The nanobody covered a surface of its target, a barstar (barnase inhibitor) domain-containing protein from Flavobacteriaceae, made up of a helical patch, a neighbouring strand and the loop just beyond it. CDR1 and CDR2 lay against the helical part, with CDR1 also reaching the loop, and CDR3 ran along the strand. None of these binders was made or tested, and all structures and effects on binding are computed predictions.

Target sequence: MKDKPISKNSKRKIFINGNICHNREDFWNAYTKEIDPESAKHFGKNLDAFNDAISAAGPGYPGECTIEITGTENLNKIFGTENFQYIIELLTKADFVDLITQEN

Starting nanobody: QVQLQESGGGLVQPGGSLRLSCAASGFSFSLSYMNWVRQAPGEGREWVSSISFSGARKYYADSVKGRFTIARDNVKNTLYLLMDSLKSDDTAVYYCARQLVYRKGGVEDLDSWGQGTQVTVSS

Predicted starting complex, target first:
Amino acid sequence: MKDKPISKNSKRKIFINGNICHNREDFWNAYTKEIDPESAKHFGKNLDAFNDAISAAGPGYPGECTIEITGTENLNKIFGTENFQYIIELLTKADFVDLITQEN
Amino acid sequence: QVQLQESGGGLVQPGGSLRLSCAASGFSFSLSYMNWVRQAPGEGREWVSSISFSGARKYYADSVKGRFTIARDNVKNTLYLLMDSLKSDDTAVYYCARQLVYRKGGVEDLDSWGQGTQVTVSS
Repeated sequence: MKDKPISKNSKRKIFINGNICHNREDFWNAYTKEIDPESAKHFGKNLDAFNDAISAAGPGYPGECTIEITGTENLNKIFGTENFQYIIELLTKADFVDLITQEN
Repeated sequence: QVQLQESGGGLVQPGGSLRLSCAASGFSFSLSYMNWVRQAPGEGREWVSSISFSGARKYYADSVKGRFTIARDNVKNTLYLLMDSLKSDDTAVYYCARQLVYRKGGVEDLDSWGQGTQVTVSS
């Protein structure tokens, strides 16, 4: 029997505690804190910048990762439903991201 | 507190149509992908369909493509499965389920399940 290890990508883990966010800036700061400092340096901290980072590997690109976001109910209030759905949808579509969400 | 209640099942002839509903409460419905899963007697659970937060993206198992349509109403917190051209192989208990884990190419981890609604397709 051929014993090959299953190559599960050992991705960096990014944790964003949305429960302690008070505004959009807190969320963007929590995100940039978890990524490569050089990439974070040029990240625009807005939805358009996040789209570029995730969809086109622009500044703010997180690399292959697992992202866990807690407090999504609170983040939904901060961003509004349409904007927060947009953020999460970008992450669910990215092949290089495993996403885990929790409402609290 | 998460509550999912399926309804709309019944006995139907092959080629017939049926609409399933799932009433959701106790969570932010619009912040979860929602799924339909079915289980035939003596079988494992089979994923049927998924729908994104807004409904912009819909996914189907090969066995139901072109015959089933998933839909959601985020105002009424209700998930739907519209089933056309039903076959005997569609006989199963149908469950709706909430998704919180999104893995690249992996098995979807479903968090919560309803009690199910029986669909029986017989001639």

Residues are numbered sequentially along each chain, not by an antibody scheme. Every mutation was in the binder, and each round was compared with the reference, the best design up to that point.

Round 1 tried Ser28→Arg in CDR1, where the serine hydrogen-bonded to target Glu103 through both backbone and side chain. By the model, the variant was far less likely to bind. It had no reliable placement on the target. Arginine might seem a good partner for glutamate, but its length probably did not suit the close geometry of the serine's bonds.

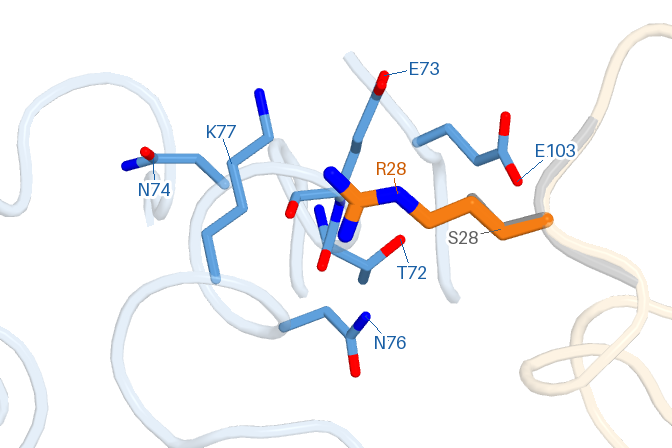
Ser28→Arg near target Asn76 and Glu103, with the old side chain in gray, the new one in orange and target residues in blue. Throughout, dashed lines are the polar contacts of just the one model drawn; the text follows the consensus of the predictions, so the two can differ.

In round 2, Ser52→Tyr replaced a CDR2 residue that only grazed target Glu89. The model rated binding far less likely and settled on no clear arrangement of the complex. There may have been too little room against the helix for a ring.

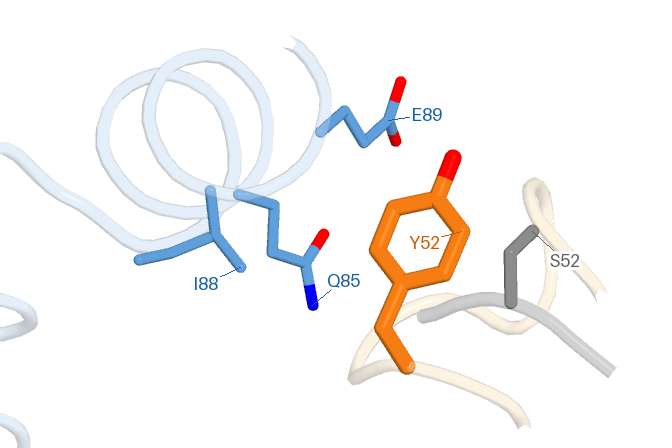
Ser52→Tyr with target Gln85, Ile88 and Glu89.

Round 3 put a positive charge at the same spot beside target Glu89, with Ser52→Arg. This variant too was predicted to be far less likely to bind, and its position was uncertain. Two chemically different large residues had fared alike, which suggested a limit on size.

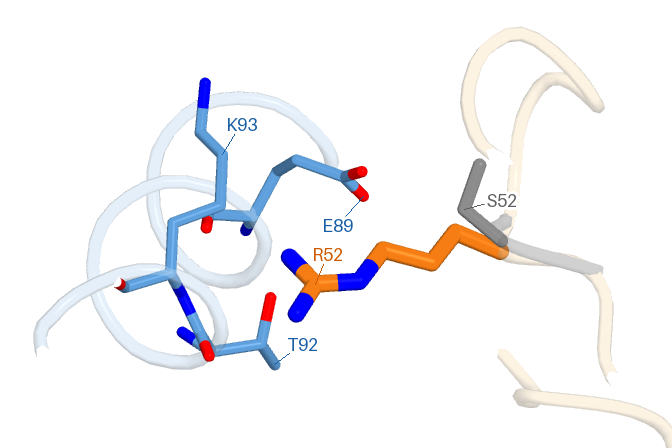
Ser52→Arg with target Glu89, Thr92 and Lys93.

Round 4 made Phe53→Gln in CDR2, removing a ring that rested against target Gln85, Ile88 and Glu89. Binding became far more likely in the model, and the variant became the reference. The glutamine lay against target Gln85 and Glu89 and hydrogen-bonded to Gln85 through its backbone. Binder Ser52 and the backbone of Ser54 gained hydrogen bonds to target Glu89, and binder Leu31 reached target Gln85, although binder Tyr33 lost its bonds to target Glu89 and Thr92. Removing the bulky ring probably let CDR2 settle onto this largely polar stretch of helix.

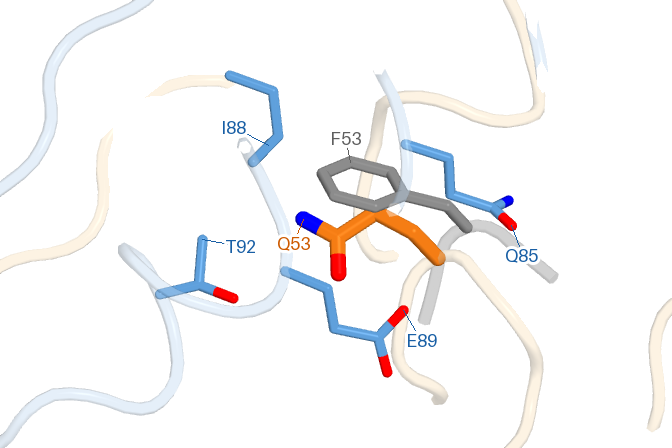
Phe53→Gln with target Gln85, Ile88, Glu89 and Thr92.

Leu100→Thr, in round 5, changed a CDR3 residue that held target Thr101 through backbone hydrogen bonds alone. The model judged the variant more likely to bind, so the mutation was carried forward. Threonine kept the backbone-to-backbone bond, and binder Phe27 came into contact with target Glu103. A β-branched residue may favor the extended shape needed to pair with a strand, though the contacts did not establish this.

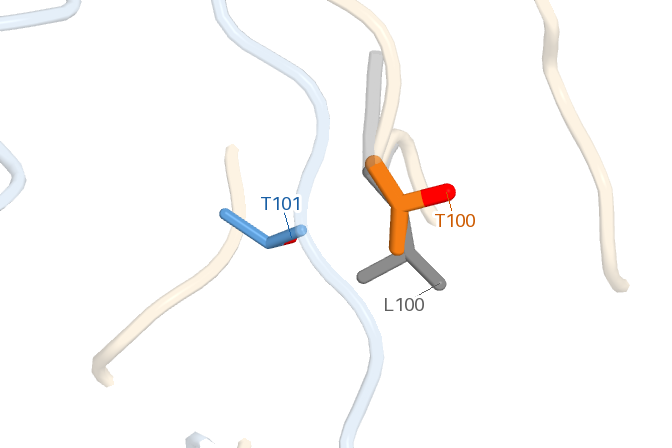
Leu100→Thr with target Thr101.

Round 6 combined Arg57→Lys + Lys104→Tyr. In the reference, Arg57 of CDR2 formed a salt bridge with target Glu89 and leaned on Lys93, while Lys104 of CDR3 touched target Asp95 and made a backbone hydrogen bond to Asp98. The pair left the nanobody far less likely to bind, by the model. It sat differently on the target, with Lys57 against target Lys93 and bonded to the backbone of Thr92 and Ala94, and binder Tyr104 lacking any lasting contact. The effect could not be assigned to either mutation alone.

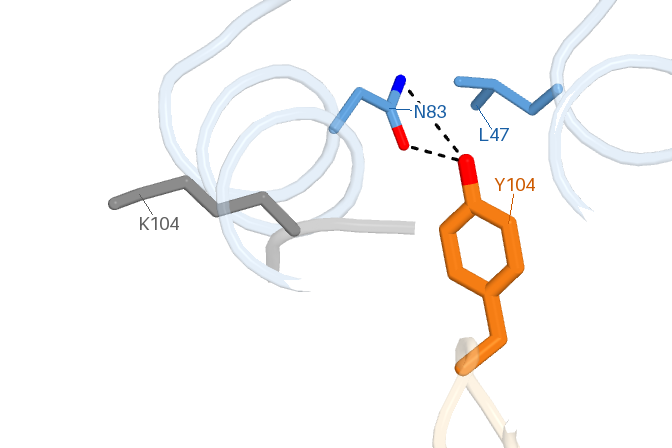
Lys104→Tyr with target Leu47 and Asn83.

Round 7 tested Leu31→Val + Tyr102→Thr. Leu31 of CDR1 nestled against target Asn76, Phe84 and Gln85, and Tyr102 of CDR3 lay on target Thr92 and Leu99, pairing its backbone with that of Leu99. The computed likelihood of binding fell sharply, and no dependable complex emerged. Both side chains had been shortened, so packing may have been lost at either site or both.

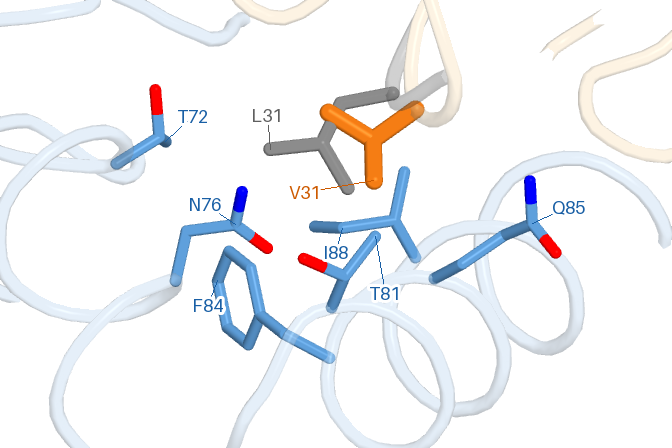
Leu31→Val with target Asn76, Phe84, Gln85 and Ile88.

In round 8, Ser54→Asn altered a CDR2 serine whose backbone and hydroxyl both hydrogen-bonded to target Glu89. The result was far less likely to bind, according to the model. Asparagine made both kinds of bond too, but binder Gln53 lost a hydrogen bond it had by then formed with target Thr92. The larger side chain may have nudged the loop, but the contacts hardly explained so large a drop.

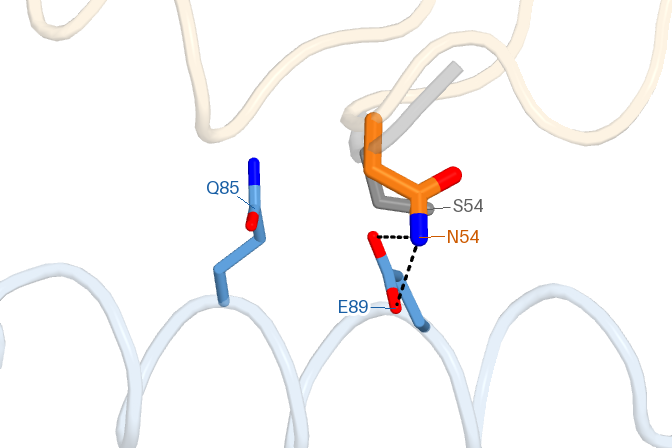
Ser54→Asn with target Gln85 and Glu89.

Round 9 made Thr100→Gln + Tyr102→Val, at the two CDR3 residues whose backbones paired with target Thr101 and Leu99. Predicted binding was far less likely, and the nanobody could not be placed with confidence. Loss of the ring that covered target Thr92 and Leu99 was a plausible cause, as was loss of the threonine's preference for a strand.

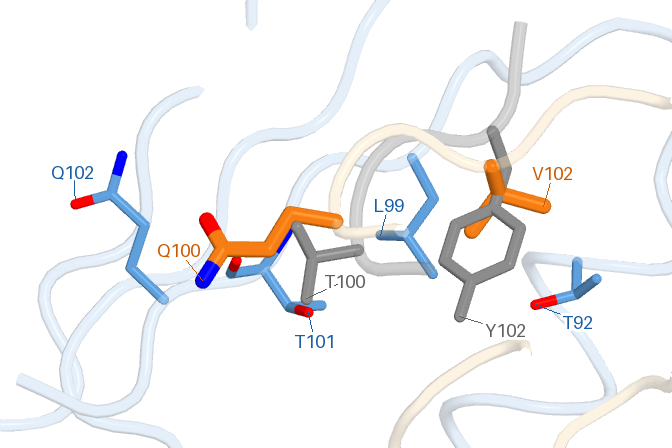
Thr100→Gln + Tyr102→Val with target Thr92, Leu99 and Thr101.

Leu31→Gly + Ser54→Tyr followed in round 10, replacing the leucine that met target Asn76, Phe84 and Gln85 and the serine bonded to target Glu89. The model found this variant far less likely to bind and gave no trustworthy structure for the complex. Glycine offers no side chain for packing, and tyrosine may have crowded the helix. Either could have been enough.

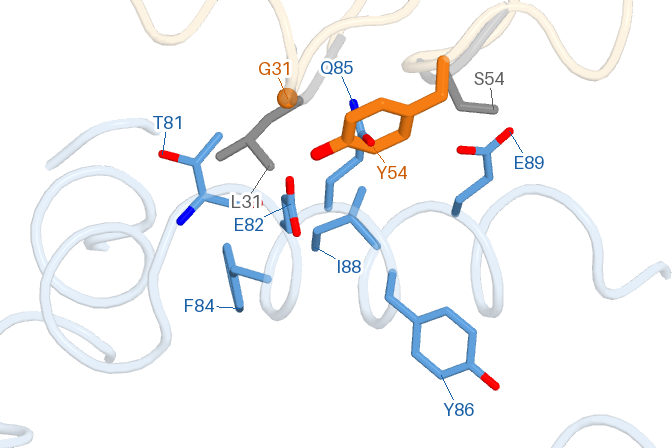
Leu31→Gly + Ser54→Tyr with target Phe84, Gln85, Ile88 and Glu89.

Round 11 tried Lys104→Asn, at the CDR3 residue in contact with target Asp95 and Asp98. By the model, binding was about as likely as before, and the reference stayed. Asparagine made no consistent contact with the target, so the lysine's contacts apparently contributed little.

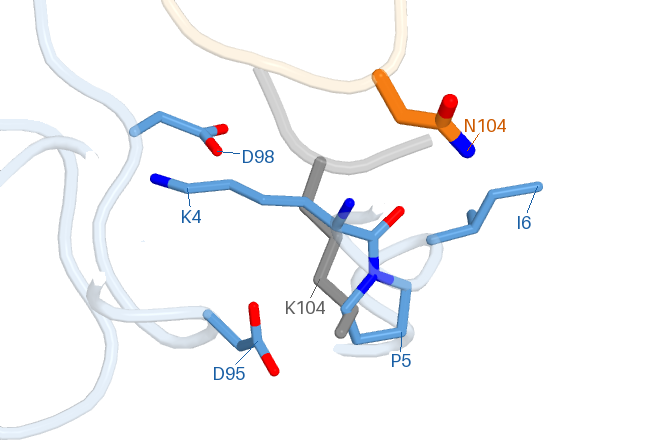
Lys104→Asn with target Lys4, Asp95 and Asp98.

In round 12, Ser28→Asn + Tyr102→Val changed the serine bonded to target Glu103 and the tyrosine lying on target Thr92 and Leu99. The variant came out far less likely to bind in the model, with no well-defined position. Every variant with a small branched residue at binder position 102 had now fared poorly, but each carried a second mutation, so the case for a ring was only suggestive.

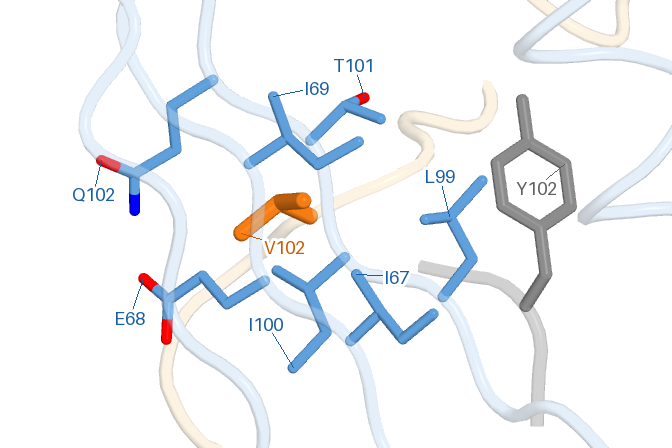
Tyr102→Val with target Leu99, Ile100 and Thr101.

Round 13 changed that tyrosine alone, with Tyr102→Trp at the contact with target Thr92 and Leu99. The modelled chance of binding dropped steeply, and the new contacts could not be read reliably. Being aromatic was evidently not enough, and the larger double ring may not have fitted while the backbone stayed paired with the strand.

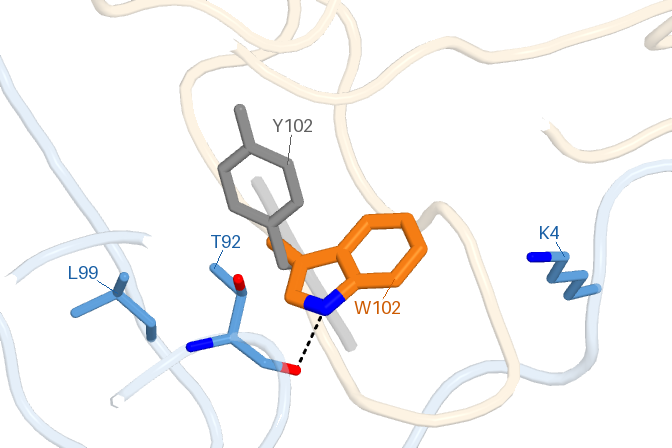
Tyr102→Trp with target Lys4, Thr92 and Leu99.

Round 14 made Arg57→Asn, replacing the CDR2 side chain that formed a salt bridge with target Glu89 and rested on Lys93. The model saw little difference in the likelihood of binding, and arginine was retained. Asparagine only brushed those two target residues. The salt bridge therefore seemed dispensable, as is common for charge pairs exposed to water.

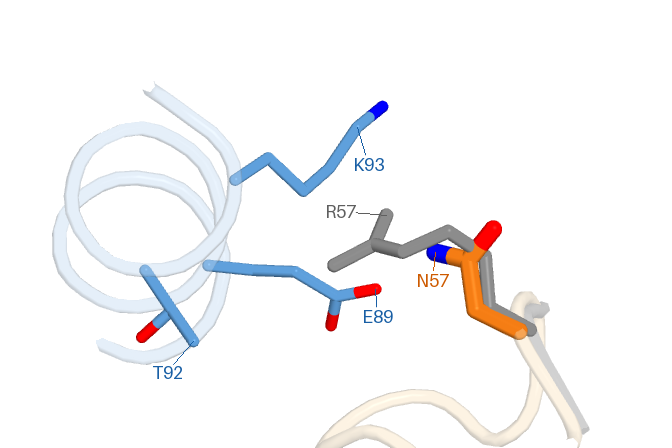
Arg57→Asn with target Glu89, Thr92 and Lys93.

Round 15 paired Gln53→Pro + Arg57→Tyr. The glutamine lay against target Gln85 and Glu89, with hydrogen bonds to Gln85 and Thr92, and the arginine still engaged target Glu89 and Lys93. This variant was more likely to bind, by the model, and became the reference. Proline kept the packing and the backbone bond to target Gln85, while tyrosine lay against target Glu89 and Lys93. Binder Tyr33 regained its bond to target Thr92, binder Leu31 traded target Gln85 for Thr72 and Ile88, and binder Phe27 left target Glu103. Proline may have stiffened the loop, and tyrosine may have covered the aliphatic parts of two charged side chains, but neither mutation was tested alone.

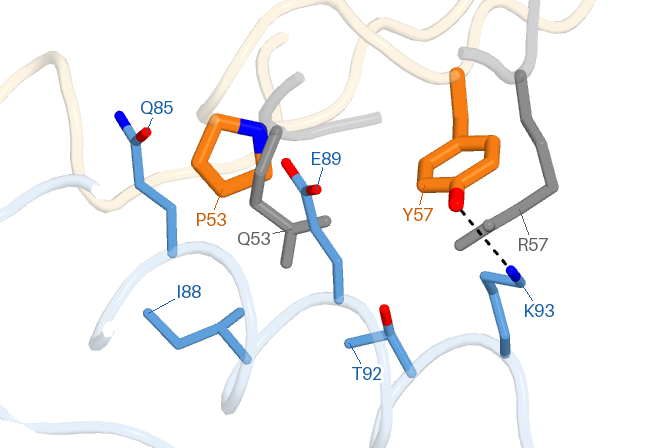
Gln53→Pro + Arg57→Tyr with target Gln85, Glu89, Thr92 and Lys93.

In round 16, Tyr33→Trp enlarged a CDR1 residue that touched and hydrogen-bonded to target Thr92. Binding was predicted to be about equally likely, and the reference was unchanged. Tryptophan preserved both interactions, and binder Tyr59 gained a hydrogen bond to target Lys93. Either aromatic hydrogen-bond donor appeared to serve here.

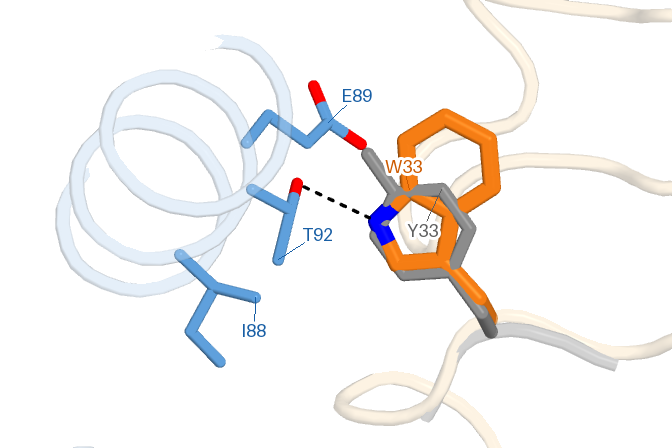
Tyr33→Trp with target Ile88, Glu89 and Thr92.

Round 17 tried Tyr102→His, again at the ring resting on target Thr92 and Leu99. The model rated the variant about as likely to bind as the reference, which kept its tyrosine. Histidine reproduced the packing and backbone pairing, although binder Tyr33 lost its bond to target Thr92. Taken with the tryptophan result at position 102, this suggested that a single flat ring suited the site and that the tyrosine hydroxyl was not essential.

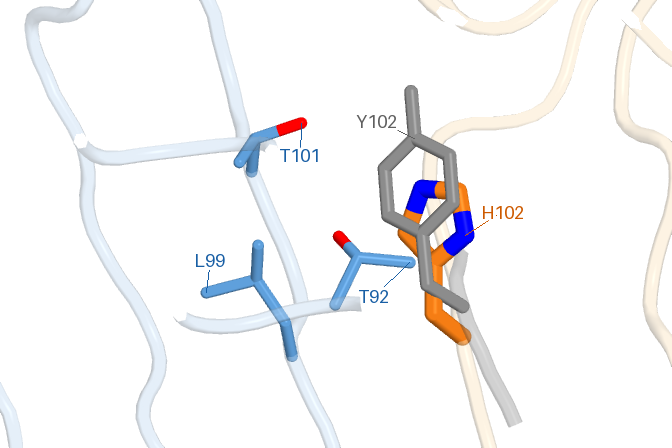
Tyr102→His with target Thr92, Leu99 and Thr101.

Round 18 made Pro53→Asn + Gly55→Arg in CDR2, where the proline sat against target Gln85 and Glu89 and the glycine scarcely reached Glu89. Together they made binding far less likely in the model. Asparagine hydrogen-bonded to target Gln85 but lacked the proline's packing, and arginine found no stable partner. Binder Leu31, Ser52 and Ser54 lost their packing against target Ile88, Glu89 and Gln85, respectively, while binder Tyr59 gained a bond to target Lys93. Proline and glycine both shape turns, so replacing either may have distorted the loop.

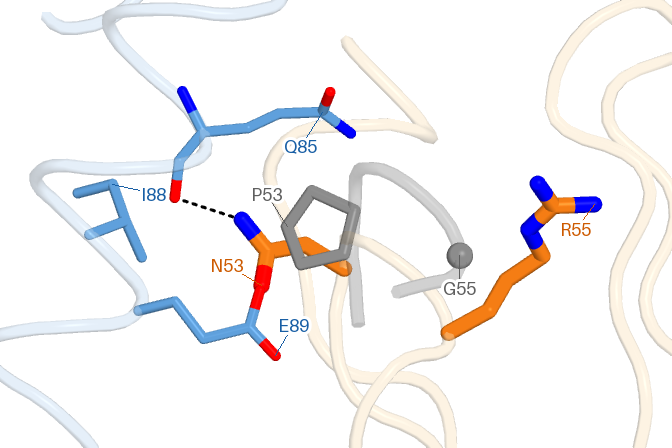
Pro53→Asn + Gly55→Arg with target Gln85, Ile88 and Glu89.

In round 19, Leu31→His changed the CDR1 residue now lodged among target Thr72, Asn76, Phe84 and Ile88. By the model, the variant was far less likely to bind, and its placement was unresolved. A flat, polar ring was probably a poor match for this partly hydrophobic patch.

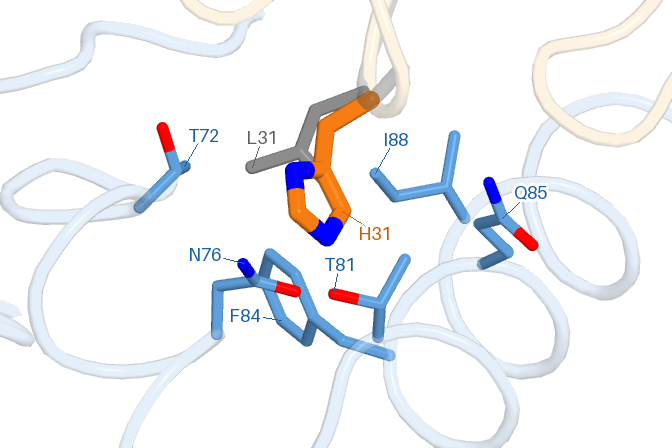
Leu31→His with target Thr72, Asn76, Phe84 and Ile88.

The best design overall was the reference from round 15, which differed from the start by Phe53→Pro + Arg57→Tyr + Leu100→Thr. The model rated it far more likely to bind than the starting nanobody and predicted its interface with confidence.

Final nanobody: QVQLQESGGGLVQPGGSLRLSCAASGFSFSLSYMNWVRQAPGEGREWVSSISPSGAYKYYADSVKGRFTIARDNVKNTLYLLMDSLKSDDTAVYYCARQTVYRKGGVEDLDSWGQGTQVTVSS

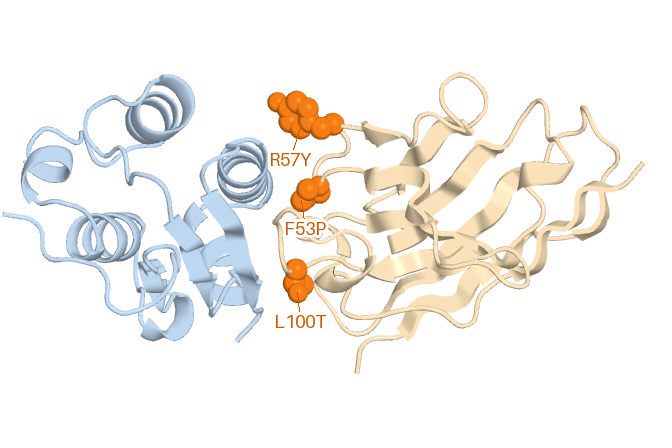
The whole final complex, with the target in pale blue, the binder in pale orange and the side chains that differ from the start as orange spheres.

For this target, the predictions favored a compact CDR2 against the helical surface at target Gln85 and Glu89. Serines at binder positions 52 and 54 supplied hydrogen bonds to that glutamate, and every variant that enlarged either fared far worse. Position 53 did much better with glutamine than with phenylalanine, and the best combination was proline there with tyrosine at 57 and glycine kept at 55. In CDR1, the predictions favored serine at 28 for target Glu103, leucine at 31 for the patch around target Phe84 and Ile88, and tyrosine or tryptophan at 33 for target Thr92.

Along the strand, they favored CDR3 backbone pairing with target Leu99 and Thr101, with threonine at binder position 100 and a single ring, tyrosine or histidine, at 102. Positive charge at binder positions 57 and 104 appeared optional. The changes to avoid, by the model, were arginine at 28 or 52 despite the nearby target glutamates, added bulk at 52 or 54, histidine at 31 and tryptophan at 102. Smaller nonaromatic residues at 31 or 102 also looked unfavorable, though they were seen only alongside other mutations.